# Minibinder variants against ribosomal protein bS6

A loop tyrosine, set beside a patch of nonpolar strand residues, marked this site on the small ribosomal subunit protein bS6 from Actinomycetota. Each candidate was a variant of an 88-residue helical minibinder, made from the best design so far (the incumbent) and compared with it. The structures and binding effects, however reasonable they look, were computed and not measured.

Target sequence: MREYEMMIILSPNVDERNLSTNVQKLLQVVPNEGGELEKVDIWGRRKLAYDINKHSEGIYVVVDMKATPATASELDRQLGLNEDVLRIKLLRREAK

Starting binder: SLSYKEEEEILSKLISKVEKLVEKLKKMSKKEQEKAIEKFAKRAVRVLKKNGISFIDFAFYVHFQMDPGDSQKLYKRLMKKIEKEYNR

Computed backbone of the complex, before any changes:
């Protein structure tokens, strides 16, 4: 198990009323493969300093997790295919 | 070749300079803005390429480290010019 931080920008068109639940669903591969979601921090809707696919706003999410490299890679792959995910960046935490 | 910590430090310094430039741009004419944006974009690209940092990674850090607020249009102009200069 390694510690990861994933930064996610979601489409502003997602349903904000169910945002926490929908974010947890997107991350389901982590607990399903024996990992742990240590923190799911939803920063909310923010203006973008640079447009992504013609969107000028996005919903910011930061995830701290413990997972195998294979699980982290699979999460990255799943999110990369999701139309509601504008950008992702997977980072390995330094203090491991 | 840069460690993650070294890359983050370079990007944070560059982002700080972006913020300072945008504040100055608010006080400039459009002609002055275009000249300042062009000059800055060339310098920023030099820093990014020297350190092997992609435009995509730079833009990602900009998204997460700063709120453009009411200056969103100026940030977009600057970032678009940096992108164009990076891709030449």
């Amino acid at each position: 198990m390694r510690e990861y931080e994933m930064m996610i920008i979601l489409s502003p068109n997602v349903d904000e009323r169910n945002l926490s639940t929908n974010v947890q669903k997107l991350l389901q591969v982590v607990p399903n493969e024996g990992g742990e979601l240590e923190k799911v921090d939803i920063w909310g809707r923010r203006k973008l300093a640079y447009d992504i696919n013609k969107h000028s706003e996005g919903i910011y999410v930061v995830v701290d997790m413990k997972a195998t490299p294979a699980t982290a890679s699979e999460l990255d792959r799943q999110l990369g295919l999701n139309e509601d995910v504008l950008r992702i960046k997977l980072l390995r935490r330094e203090a491991k | 070749s840069l460690s993650y910590k070294e890359e983050e430090e370079i990007l944070s310094k560059l982002i700080s300079k972006v913020e300072k430039l945008v504040e100055k741009l608010k006080k400039m004419s459009k002609k002055e803005q275009e000249k300042a944006i062009e000059k800055f974009a060339k310098r920023a690209v030099r820093v990014l390429k020297k350190n092997g940092i992609s435009f995509i990674d730079f833009a990602f850090y900009v998204h997460f480290q700063m709120d453009p607020g009411d200056s969103q249009k100026l940030y977009k102009r600057l970032m678009k010019k940096i992108e164009k200069e990076y891709n030449r």

1. H63M was computed to be favorable and was carried forward. The histidine in helix 3 had rested against target I9, L48, Y50 and I52. Methionine kept I9, I52 and a backbone hydrogen bond to target Y60, while binder F64 gained target V62. A flexible, nonpolar side chain probably suited this greasy patch better than a polar ring.

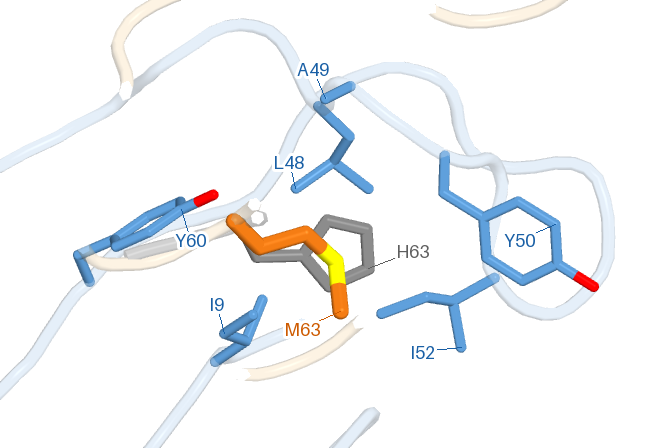
H63M, with the old side chain in gray, the new one in orange, and target I9, L48, A49, Y50, I52 and Y60 in blue. Throughout, dashed lines are the polar contacts of just the one model drawn; the text follows the consensus of the predictions, so the two can differ.

2. Y61D made little computed difference, so the incumbent stayed. The tyrosine in helix 3 had no lasting target contact. Aspartate formed a salt bridge with target K89, but binder D57 lost its own, suggesting that one charge pair had simply replaced another.

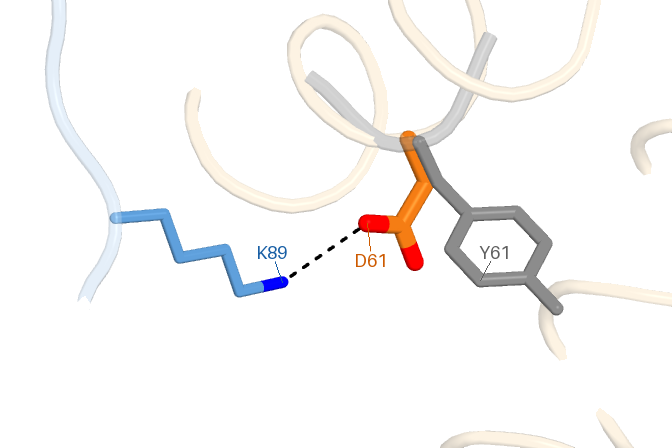
Y61D beside target K89.

3. M63Y was strongly disfavored by the calculation. The binder could no longer be placed reliably, so no new contacts could be read. Tyrosine may have been too bulky for the space by target I9 and I52, which had accepted histidine and methionine.

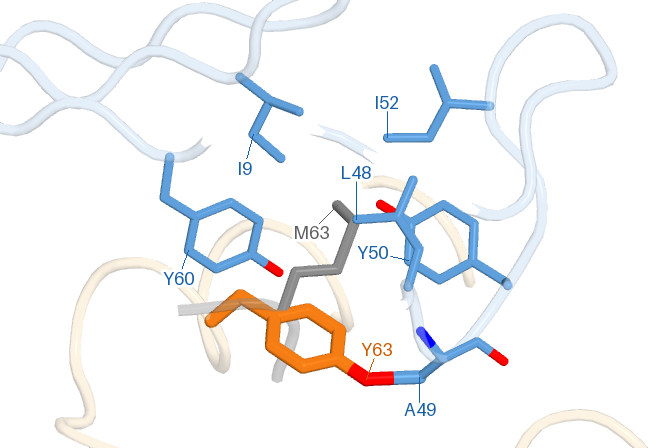
M63Y with target I9, Y50, I52 and Y60.

4. Q72T was computed to be unfavorable. From helix 4, glutamine had lain against target K47 and hydrogen-bonded to the backbone of target L48 and S56. Threonine only grazed K47 and L48 and, although polar, was probably too short to make those bonds.

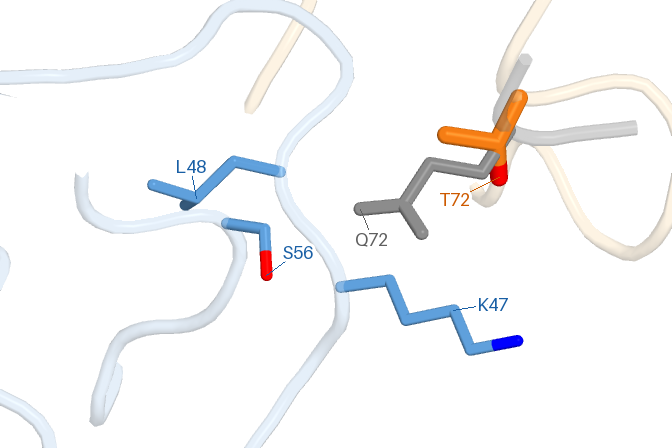
Q72T with target K47, L48 and S56.

5. The calculation disfavored F64L. The phenylalanine in helix 3 had covered target M7, I9, W43, Y60 and V62, whereas leucine reached only M7 and W43. This broad nonpolar surface appeared to need the larger, flat ring.

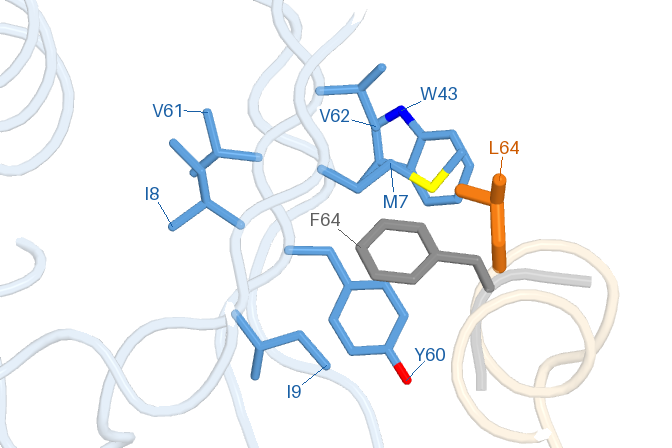
F64L among target M7, I9, W43, Y60 and V62.

6. F60N/K76Y was computed to be unfavorable. In helix 3, asparagine exchanged phenylalanine's packing against target M7, R87, I88 and K89 for a hydrogen bond to R87. In helix 4, tyrosine gave up lysine's salt bridge to target D51, but lay along target A49, Y50 and D51 and bonded to the backbone of D51 and H55. Lost packing or lost charge pairing could have been responsible, as neither change was tried alone.

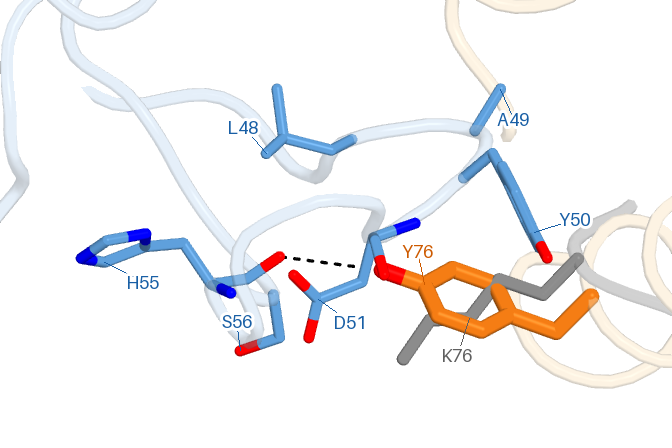
K76Y with target A49, Y50, D51 and H55.

7. Q72I was disfavored by the calculation. Isoleucine still touched target K47, but had no polar group to replace glutamine's bonds to the target backbone. As with threonine, binder P68 also lost target K47, and binder Y75 lost target A49.

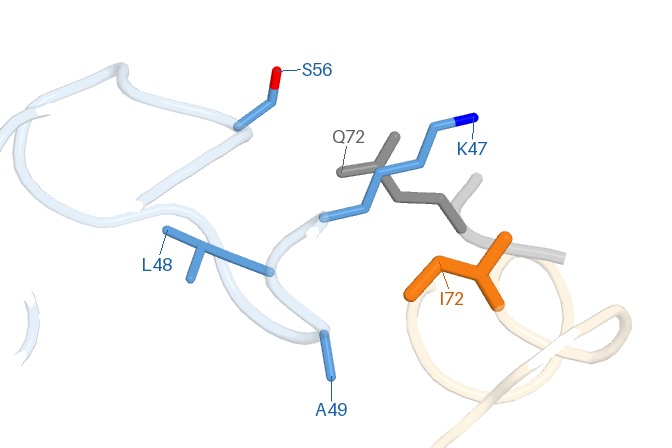
Q72I with target K47, L48, A49 and S56.

8. D67Y came out as unfavorable in the calculation. The aspartate, in the binder loop before helix 4, had formed a salt bridge with target R46. Tyrosine leaned on the same arginine, which apparently did not make up for the missing charge.

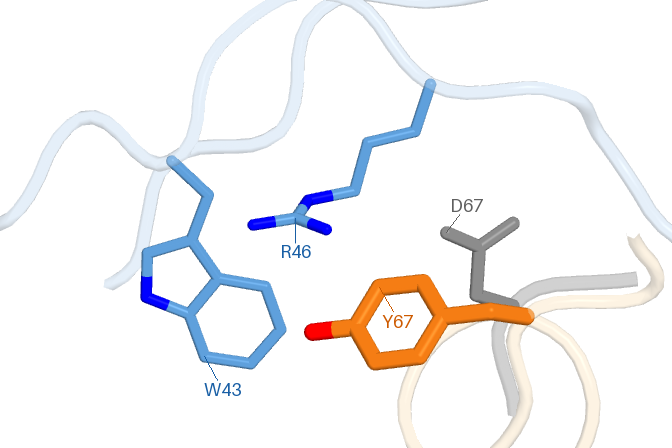
D67Y near target W43 and R46.

9. F55L was computed to be highly unfavorable. The phenylalanine in helix 3 had packed against target Y50, the loop tyrosine, and with leucine no trustworthy arrangement of the complex emerged. The aromatic pairing may have helped to seat the binder.

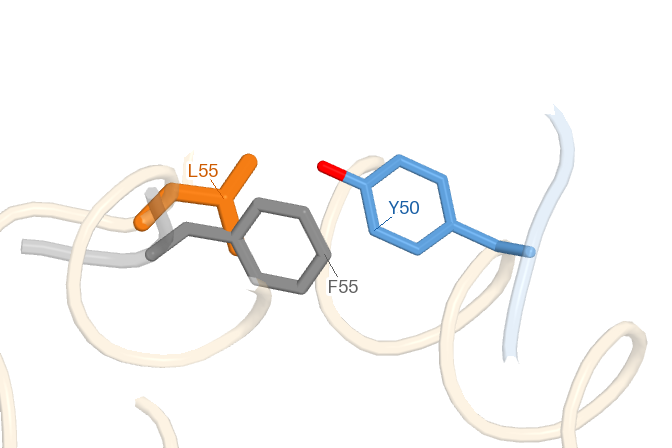
F55L beside target Y50.

10. K5E was essentially neutral in the calculation and was not kept. Neither side chain at this helix 1 position held a steady contact with the target, which probably explained why reversing the charge mattered so little.

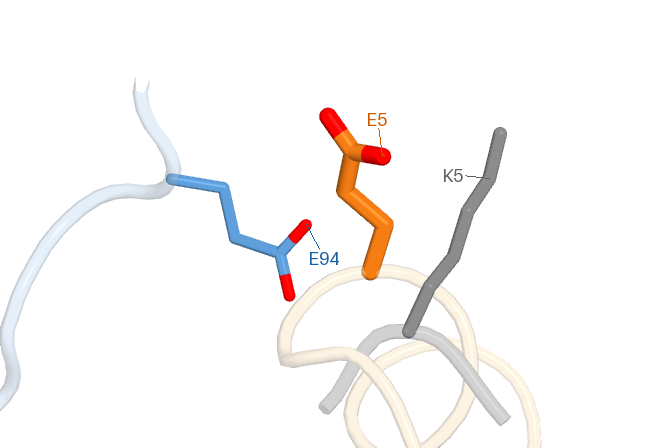
K5E with target E94.

11. P68L was favored by the calculation and gave the new incumbent. Proline in the binder loop had touched target K47 and A49, and leucine added L48. Binder M66 and G69 gained backbone hydrogen bonds to target R46 and K47, respectively, although binder M63 traded target I52 for A49 and lost its bond to target Y60. Removing the rigid proline may have let the loop settle closer to the target.

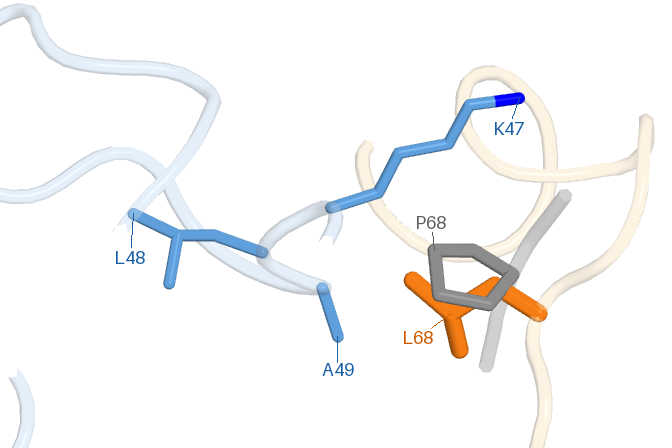
P68L with target K47, L48 and A49.

12. The calculation strongly disfavored Q72Y/E83K. Glutamine had been bonded to the target backbone, E83 had no stable target contact in the incumbent, and the candidate gave no dependable model of the complex. Earlier results cast suspicion on position 72, but the effects of the two changes could not be separated.

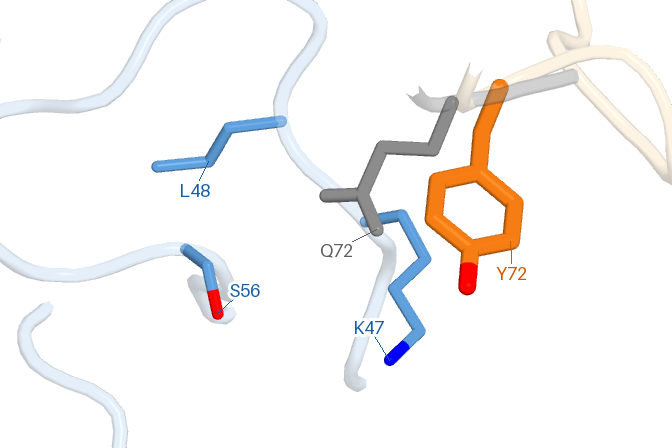
Q72Y with target K47, L48 and S56.

13. F60M was computed to be highly favorable and was adopted. Methionine retained phenylalanine's contacts with target M7, R87, I88 and K89, and also reached I9. Its flexible nonpolar chain may have fitted the strands more closely, though the added contact hardly explained so large a gain.

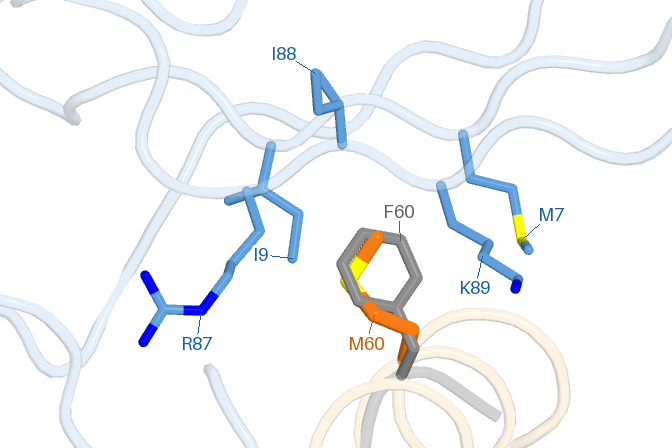
F60M among target M7, I9, R87, I88 and K89.

14. Y61D/M66A was favored by the calculation, and both changes entered the incumbent. Tyrosine had only brushed target L91, and aspartate again took over the salt bridge to target K89 from binder D57. Alanine dropped the loop methionine's glancing contact with target R46, while binder Y75 regained target A49. Y61D alone had been neutral in an earlier incumbent and M66A was never tried alone, so the source of the gain remained unclear.

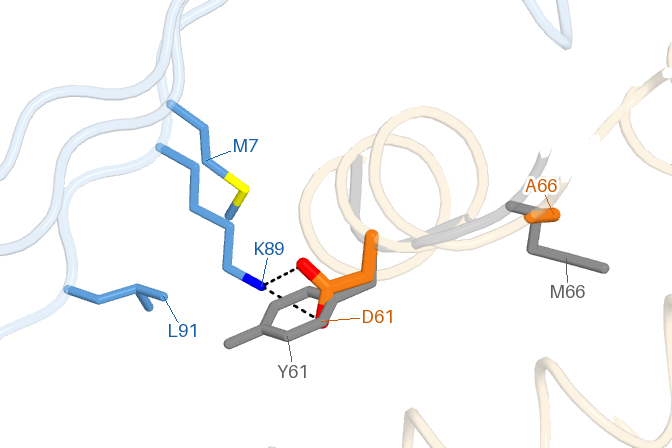
Y61D/M66A with target M7, K89 and L91.

15. K76M left the computed outcome about level, and the incumbent was retained. Methionine lost lysine's salt bridge to target D51 and hydrogen bond to target S56, but packed against both and against target Y50. The main-chain bond to target A49 persisted. The new packing plausibly offset the polar losses.

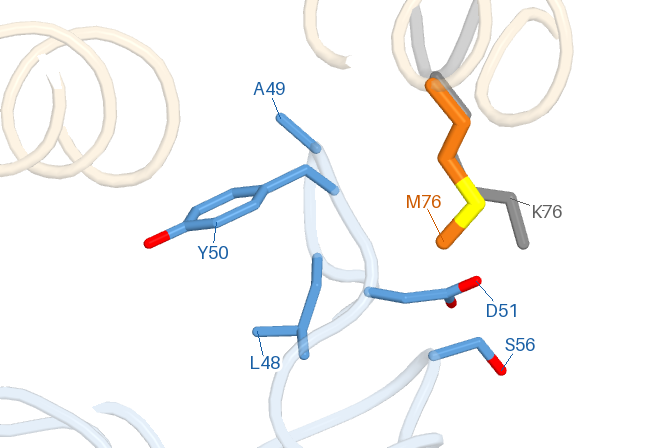
K76M with target A49, Y50, D51 and S56.

16. Q72N was computed to be unfavorable. Asparagine stayed against target K47 but lost the bonds to the backbone of target L48 and S56, and binder L68, Y75 and K76 each gave up a contact. The same amide on a chain one carbon shorter apparently lacked the reach.

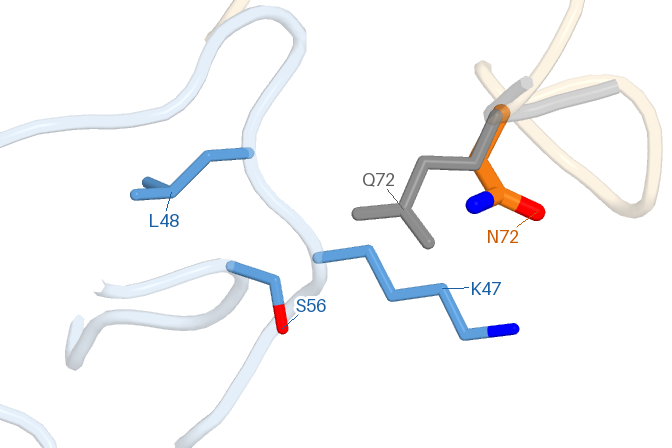
Q72N with target K47, L48 and S56.

The best design was candidate 14, which carried F60M/Y61D/H63M/M66A/P68L. The calculation strongly favored it over the starting binder, and its interface was predicted with confidence.

Final binder: SLSYKEEEEILSKLISKVEKLVEKLKKMSKKEQEKAIEKFAKRAVRVLKKNGISFIDFAMDVMFQADLGDSQKLYKRLMKKIEKEYNR

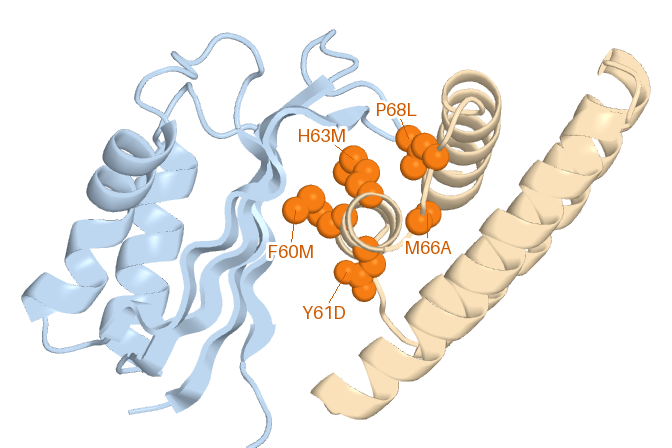
The whole final complex, with the target in pale blue, the binder in pale orange and the side chains that differ from the start as orange spheres.

Overall, the predictions favored a nonpolar face on binder helix 3, with each side chain matched to its patch. Flexible methionines suited positions 60 and 63, around target I9. Phenylalanine suited position 55, against target Y50, and position 64, across target M7, W43 and Y60. Leucine at either aromatic position was disfavored, as was tyrosine at 63.

Along target K47 to S56, the predictions favored leucine at binder position 68 and glutamine at 72, whose amide reached the target backbone where shorter or nonpolar side chains did not. They also preferred aspartate to tyrosine at binder 67, facing target R46. Other positions were more forgiving: an aspartate at binder 57 or 61 could pair with target K89, and binder 76 accepted either lysine or methionine.